The target is a TetR family transcriptional regulator from Actinomycetes.

Target sequence: MAEAATSRQRPGRPARINRERIVEAALSAGNLDTLTMRELAARLGVTHGALYRWVKDRDQLLDLVSEVIVKRILPPDGPPGQDWRPWLARVGWAMHDQFLAVPGYATRTARPHRHTSHSFGRLRHEVVTAFTNAGVGPGLAEQSWYIFITSVVSWLAAQENPLDLGHGAPRFELFLDTLLRGLPAREPGVDRP

Starting minibinder: SSSSASNSRELEKLLRRFRRLFKEDYREVMEDAEDEEEAEEFKRRFLKDQFDEWGERFRALGLSREEIRELIRLAKEEAEAEQ

Backbone model:
């Protein structure tokens, strides 16, 4: 007996895939760090080939997701004129909340990847501007950005994948307060000790 | 030891799963391509995805990067030979 043919997709259904649907599927996945292109295609109801027309690889996927995440992080009024510390505290807490709301995102963002965080370019610009508005020289403002972003991303990845370093739960508020007290970067007073 | 035998059994299971999924997925990707240029691009993207996805699993079971690269090359040749 011949088996019944598998039906095609329903007639009249519109194109299922666009960048918004791709990001939505990735944000709703169980773990963005382990999400494969096969799994993403399955979640979107498309074939691998159809997906490759929209997203080249997992690094580009990360960049698309990061564009959405950074928009959620940035305060709408832009960087402050002089008082950068409370503004950057808000940014740090927004990063905490937004990164940890997407399982695997902090972990994936902390890994090396080919795409230099283009999506993070807007965030970098506003943080650097907050420091330069406060009178920090451009070079040290860039260093202050680097210290801020690598510290926060690394902390959140470790919070997502805890290291066995003791019994106490890590406290982001203590970390962020400590970090902000050390900024902006300054030239050291002496050579290495 | 039973630990050594267990690893060999796990590796064999992972290899069988890899070869089956690779073949099914490779065929699907190649069938989606509309012309030769797109087929070559999809192939490159797919092979990179396979190395990224499976490389960590196979390295956890003791395979070198060169051995993993060879597994992928052989899987590709097997898939092409069937079609």
């Amino acid at each position: 007996m011949a088996e019944a043919a598998t039906s095609r997709q329903r007639p009249g259904r519109p194109a299922r895939i666009n960048r918004e649907r791709i990001v939505e599927a990735a944000l709703s996945a169980g773990n963005l760090d382990t999400l494969t292109m096969r799994e993403l295609a399955a979640r979107l109801g498309v074939t691998h080939g159809a997906l490759y027309r929209w997203v080249k690889d997992r690094d580009q996927l990360l960049d698309l997701v990061s564009e959405v995440i950074v928009k959620r992080i940035l305060p709408p009024d832009g960087p402050p004129g002089q008082d950068w510390r409370p503004w950057l505290a808000r940014v740090g807490w927004a990063m905490h909340d937004q990164f940890l709301a997407v399982p695997g995102y902090a972990t994936r963002t902390a890994r090396p990847h080919r795409h230099t965080s283009h999506s993070f370019g807007r965030l970098r610009h506003e943080v650097v501007t907050a420091f330069t508005n406060a009178g920090v020289g451009p070079g040290l403002a860039e260093q202050s950005w680097y210290i801020f972003i690598t510290s926060v991303v690394s902390w959140l990845a470790a919070q997502e994948n805890p290291l066995d370093l003791g019994h106490g739960a890590p406290r982001f508020e203590l970390f962020l307060d400590t970090l902000l007290r050390g900024l902006p970067a300054r030239e050291p007073g002496v050579d290495r000790p | 030891s039973s630990s050594s035998a267990s690893n060999s059994r796990e590796l064999e299971k992972l290899l069988r799963r890899f070869r089956r999924l690779f073949k099914e997925d490779y065929r699907e990707v190649m069938e989606d391509a509309e012309d030769e240029e797109e087929a070559e691009e999809f192939k490159r993207r797919f092979l990179k995805d396979q190395f990224d996805e499976w490389g960590e699993r196979f390295r956890a079971l003791g395979l070198s990067r060169e051995e993993i690269r060879e597994l992928i090359r052989l899987a590709k040749e097997e898939a092409e030979a069937e079609q």

All structures and binding outcomes here are computer predictions, not measurements.

## Step 1: Position 32

The binder's Asp32 hydrogen-bonds to the target's Thr47 and Gly49 backbone and, through its own backbone, to target Arg53. What would you expect from Asp32→His?

Result: Expect far weaker binding. The model no longer places the binder reliably. A bulkier, mostly neutral ring probably cannot reproduce the small carboxylate's hydrogen bonds. The starting design remains the template, the best so far.

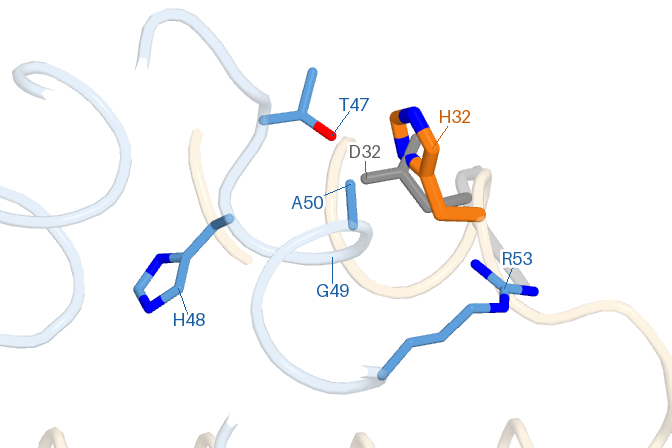
Asp32→His, with the old side chain gray, the new one orange, and target residues, including Thr47, Gly49 and Arg53, blue. Throughout, dashed lines are the polar contacts of just the one model drawn; the discussion ignores those that don't recur across predictions.

## Step 2: Position 56

Binder Glu56 forms a salt bridge with target Arg111. True or false: Glu56→Tyr would favor binding.

Result: True, in the prediction, and the change joins the template. Tyrosine rests against Arg111, while binder Glu28 gains a salt bridge to target Arg38 and binder Asp49 loses its hydrogen bond to target Tyr52. Aromatic rings pair well with arginine, though the benefit may come from the wider rearrangement.

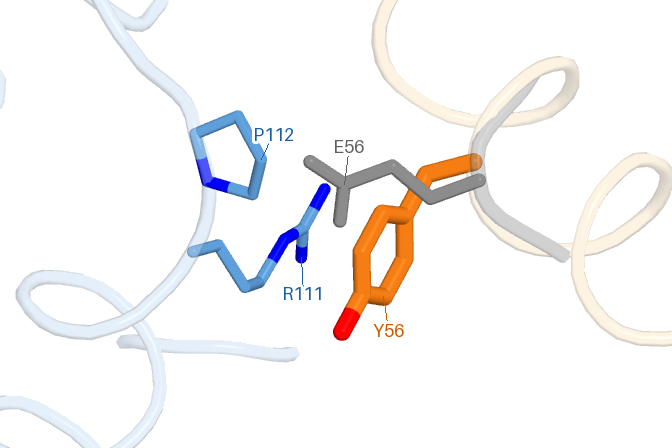
Glu56→Tyr beside target Arg111 and Pro112, with the old binder laid onto the new pose.

## Step 3: Positions 25 and 53

Binder Asp25 pairs with target Arg38 and touches His48, while binder Glu53 now forms salt bridges with target Arg58, Arg108 and Arg111. Will the target be bound less tightly after Asp25→Tyr/Glu53→Asp?

Result: Yes, less tightly, the model predicts. Tyr25 touches Arg38 without a salt bridge, and Asp53 pairs only with Arg58. Lost charge pairing is a plausible cause, but either change could be responsible.

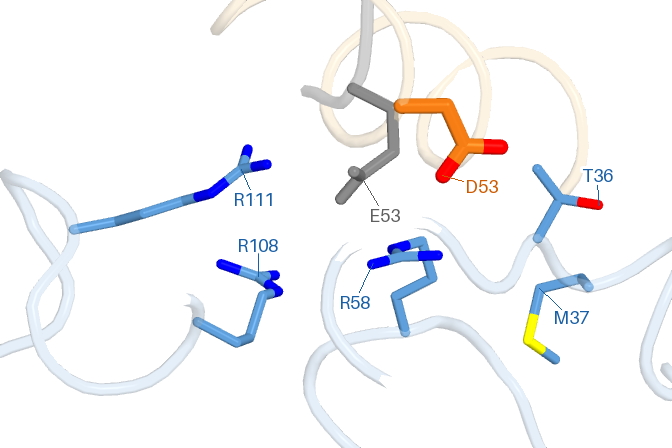
Glu53→Asp among target Thr36, Arg58, Arg108 and Arg111.

## Step 4: Position 54

Binder Trp54 makes no lasting contact with the target. What would you expect from Trp54→Tyr?

Result: Expect weaker binding, likely. Tyrosine makes no lasting contact either, though binder Glu28 loses its salt bridge to target Arg38 and binder Asp49 regains its bond to target Tyr52. Direct contacts do not explain the result; the larger ring may support the binder's fold.

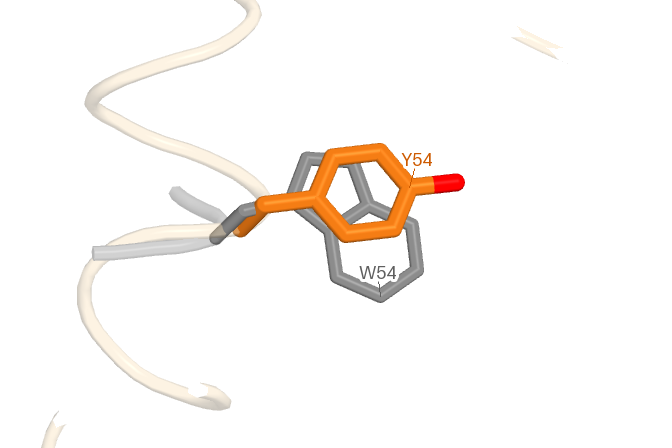
Trp54→Tyr, with no target residue near enough to draw.

## Step 5: Positions 25 and 29

Binder Asp25 pairs with target Arg38, and binder Val29 sits against target His48, Gly49 and Tyr52. True or false: Asp25→Gln/Val29→Gln would favor binding.

Result: False; predicted binding is far weaker, with no dependable bound arrangement. Removing a charge and replacing a compact hydrophobic group with a longer polar one could both hurt.

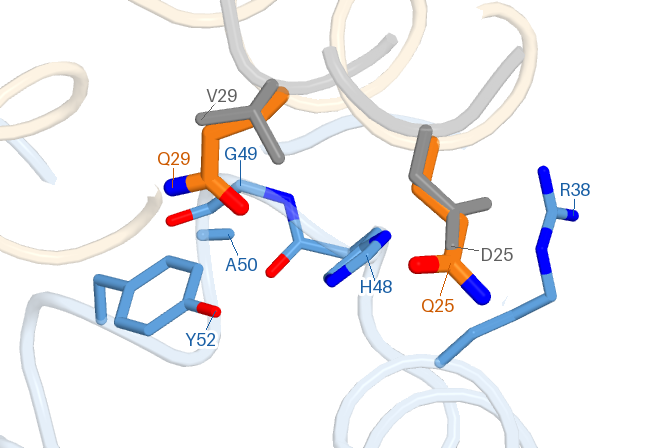
Asp25→Gln/Val29→Gln laid onto the template's pose, near target Arg38, His48 and Tyr52.

## Step 6: Position 53

Binder Glu53 reaches target Arg58, Arg108 and Arg111. Will the target be bound less tightly after Glu53→Asp alone?

Result: Yes, less tightly, as modelled. Aspartate still touches Arg58 but forms a salt bridge only with Arg111. The charge is unchanged, so glutamate's extra reach appears to matter.

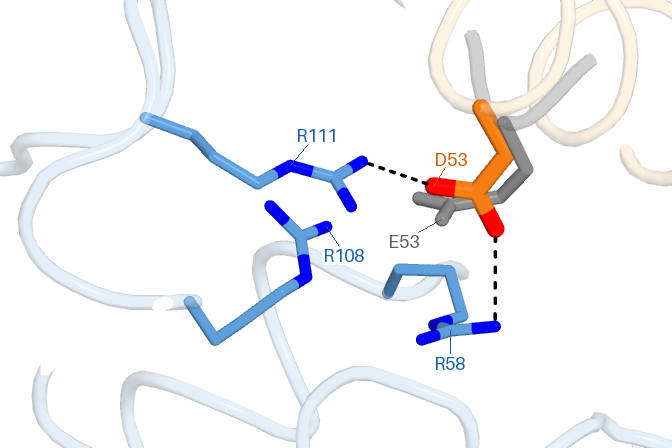
Glu53→Asp with target Arg58, Arg108 and Arg111.

## Step 7: Positions 42 and 56

Binder Phe42 lies against target Gly49, Tyr52 and Arg53, and binder Tyr56 against target Arg111. What would you expect from Phe42→Glu/Tyr56→Glu?

Result: Expect far weaker binding. No convincing complex emerges. Since the starting design tolerates Glu56, the likelier cause is replacing the Phe42 ring with a charge, although that change is not tested alone.

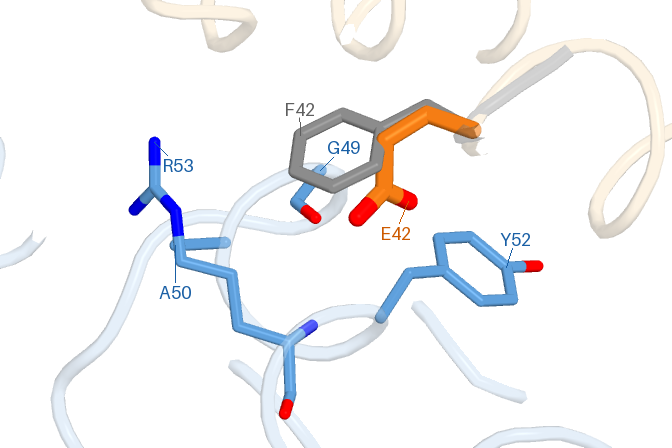
Phe42→Glu laid onto the template's pose, by target Gly49, Tyr52 and Arg53.

## Step 8: Positions 42 and 53

Binder Phe42 covers the patch around target Tyr52, while binder Glu53 pairs with the target's arginines. True or false: Phe42→Asp/Glu53→Gln would favor binding.

Result: False; it strongly disfavors predicted binding, and the binder's placement becomes uncertain. Aromatic packing and charge pairing are probably lost together, so their shares cannot be separated.

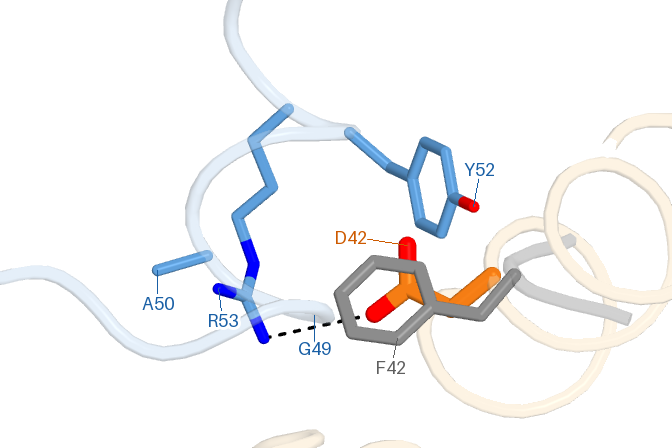
Phe42→Asp with target Gly49, Tyr52 and Arg53.

## Step 9: Positions 45 and 49

Binder Arg45 lies along target Tyr52 and Lys56 and hydrogen-bonds to the Tyr52 backbone. Binder Asp49 only grazes target Met37, Tyr52 and Arg58. Will the target be bound less tightly after Arg45→Ile/Asp49→Asn?

Result: No, more tightly, by prediction, and both changes enter the template. Ile45 keeps the packing, while Asn49 hydrogen-bonds to the target's Lys56 backbone and touches its Asp57. Neutral side chains may relieve like-charge repulsion near Lys56 and Asp57, but neither change can be credited alone. Binder Glu28 also shifts from target Arg38 to Thr47 and His48.

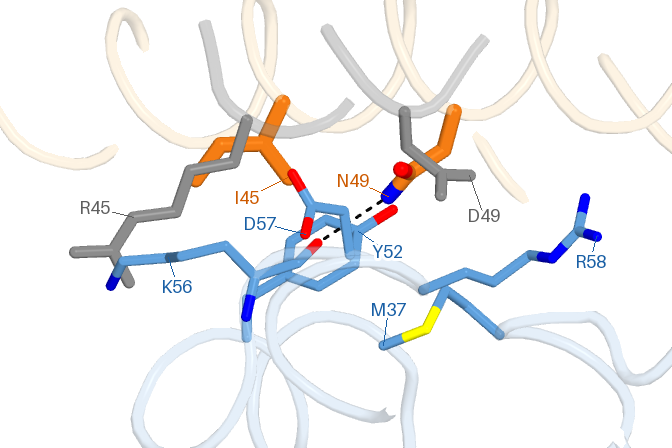
Arg45→Ile/Asp49→Asn beside target Tyr52, Lys56 and Asp57.

## Step 10: Positions 25 and 33

Binder Asp25 still pairs with target Arg38, and binder Ala33, in a loop, just brushes target Arg53. What would you expect from Asp25→Ile/Ala33→Gly?

Result: Expect far weaker binding. The model finds no reliable fit. Isoleucine cannot form the salt bridge, and glycine may loosen the loop; either could contribute.

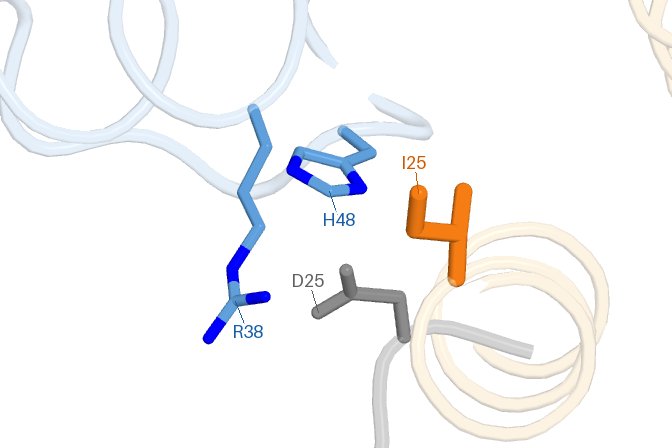
Asp25→Ile with target Arg38 and His48.

## Step 11: Positions 39 and 56

In the current template, neither Ala39 nor Tyr56 of the binder consistently touches the target. True or false: Ala39→Leu/Tyr56→Glu would favor binding.

Result: True, as computed. Both are carried forward, undoing the change from step 2. Neither new residue holds a target contact, so contacts do not explain the gain. An effect on the binder's second helix is possible.

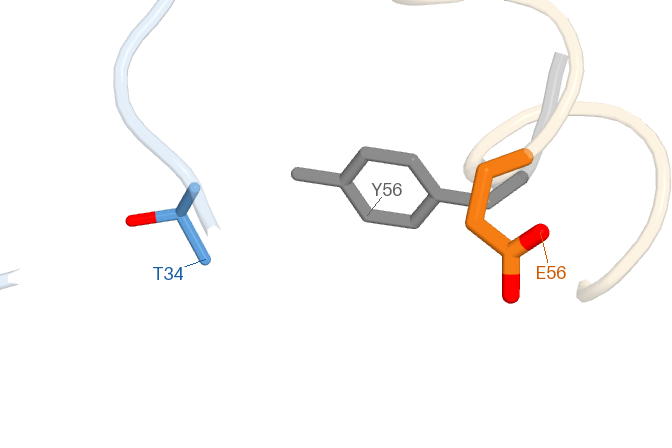
Tyr56→Glu with target Thr34.

## Step 12: Positions 28 and 53

Binder Glu28 touches target Thr47 and hydrogen-bonds to the side chain and backbone of His48. Binder Glu53 now touches target Thr36, bonds to the Met37 backbone and pairs with Arg58. Will the target be bound less tightly after Glu28→Gln/Glu53→Asp?

Result: Yes, less tightly, in the model. Gln28 loses the bond to the His48 side chain. Asp53 keeps its polar contacts but no longer lies against Arg58, which suggests that length matters again.

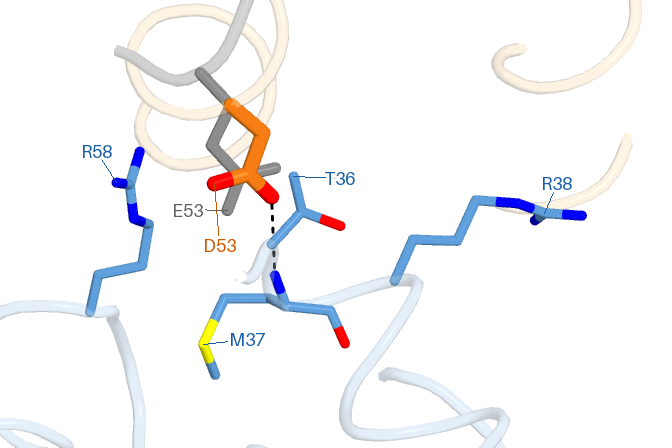
Glu53→Asp near target Thr36, Met37 and Arg58.

## Step 13: Position 28

Binder Glu28 contacts target Thr47 and His48. What would you expect from Glu28→Gln alone?

Result: Expect roughly unchanged binding, and the template keeps Glu28. The amide preserves the packing and hydrogen bonds, so charge seems dispensable here. This points to Glu53→Asp as the main liability in step 12.

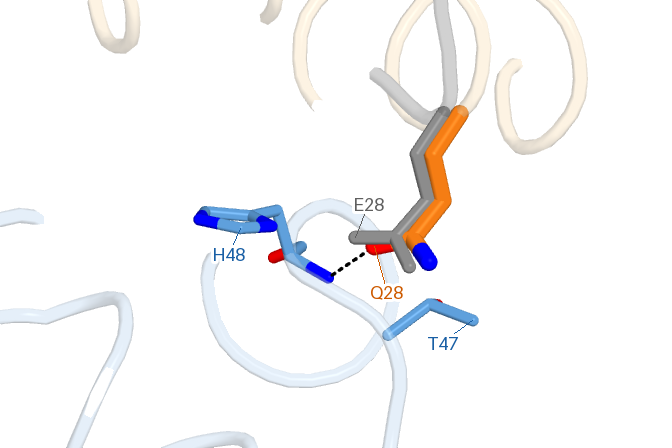
Glu28→Gln with target Thr47 and His48.

## Step 14: Positions 29 and 42

Binder Val29 touches target His48, and binder Phe42 meets target Gly49, Tyr52 and Arg53. True or false: Val29→Ser/Phe42→His would favor binding.

Result: False; it disfavors predicted binding. Ser29 touches Tyr52 instead of His48, and His42 keeps Gly49 and Tyr52 but loses Arg53. Smaller, more polar side chains probably cover this surface less well.

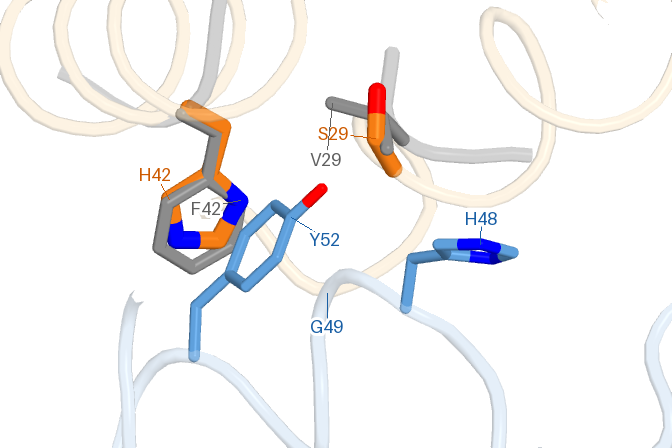
Val29→Ser/Phe42→His by target His48, Gly49 and Tyr52, with the old binder laid onto the new pose.

## Step 15: Positions 21 and 53

Binder Leu21 leans on target Arg38, while binder Glu53 engages target Thr36, Met37 and Arg58. Will the target be bound less tightly after Leu21→Ile/Glu53→Gln?

Result: Yes, far less tightly, the model predicts. Ile21 hardly reaches Arg38, and Gln53 retains only Thr36. Losing the Arg58 salt bridge and Met37 hydrogen bond is a likely cause, though isoleucine may contribute.

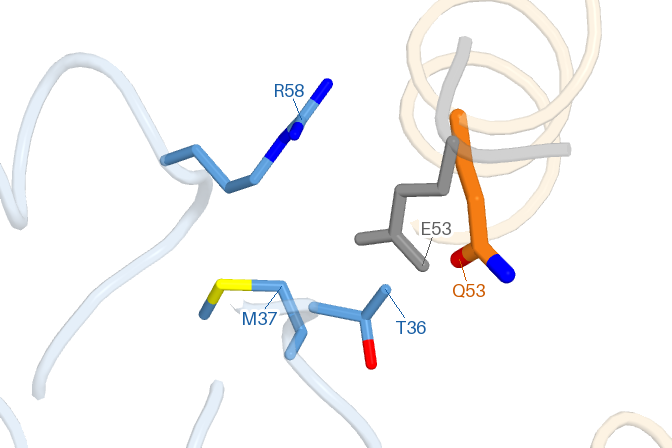
Glu53→Gln with target Thr36, Met37 and Arg58.

## Step 16: Position 21

Binder Leu21 rests against target Arg38. What would you expect from Leu21→Asn?

Result: Expect about the same binding, and the template keeps Leu21. Asparagine maintains the contact, and binder Glu24 gains a salt bridge to Arg38. A hydrophobic side chain does not seem essential here.

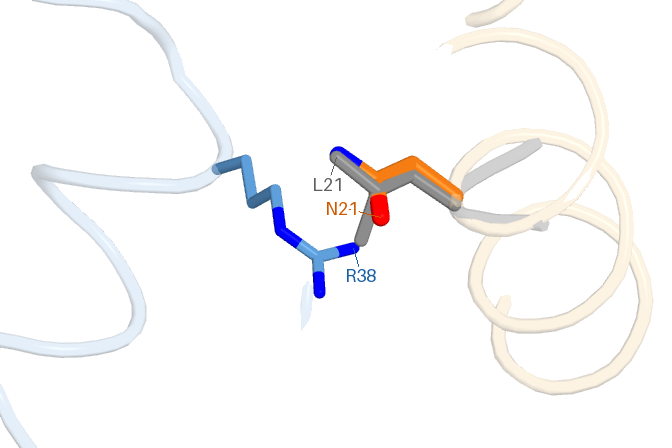
Leu21→Asn beside target Arg38.

## What does this target want from a binder?

The best design is the template from step 11. It carries Ala39→Leu/Arg45→Ile/Asp49→Asn and is predicted to bind far better than the start, with a confidently modelled interface.

Final minibinder: SSSSASNSRELEKLLRRFRRLFKEDYREVMEDAEDEEELEEFKRIFLKNQFDEWGERFRALGLSREEIRELIRLAKEEAEAEQ

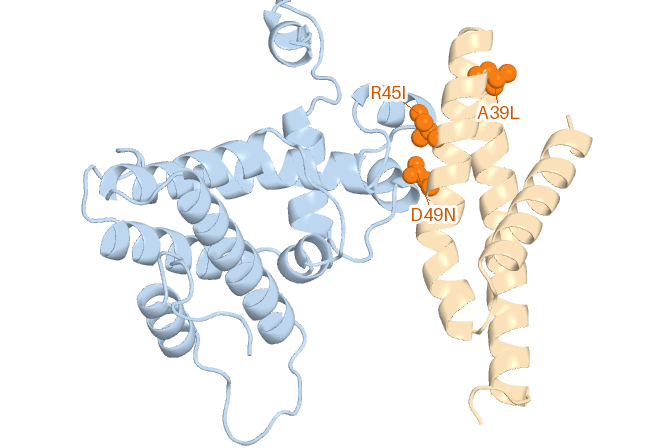
The final complex, with the target pale blue, the binder pale orange and side chains that differ from the start as orange spheres.

The predictions favor a hydrophobic center, with binder Val29, Phe42, Ile45 and Phe46 covering the target helix around His48, Gly49 and Tyr52. Around it they favor well-placed binder acids: Asp25 for target Arg38, Asp32 for target Thr47 and Gly49, and the longer Glu53 for target Arg58 and the Met37 backbone. Near target Lys56 and Asp57, the binder's neutral Ile45 and Asn49 are preferred as a pair. Binder position 21 tolerates asparagine, and position 28 glutamine.

The predictions disfavor histidine at binder position 32, aspartate at 53 and tyrosine in place of Trp54, even though that residue has no lasting target contact. Variants that remove the charge at 25 or 53, or make 29 or 42 polar, also all fare worse, although those changes are only tested in combination.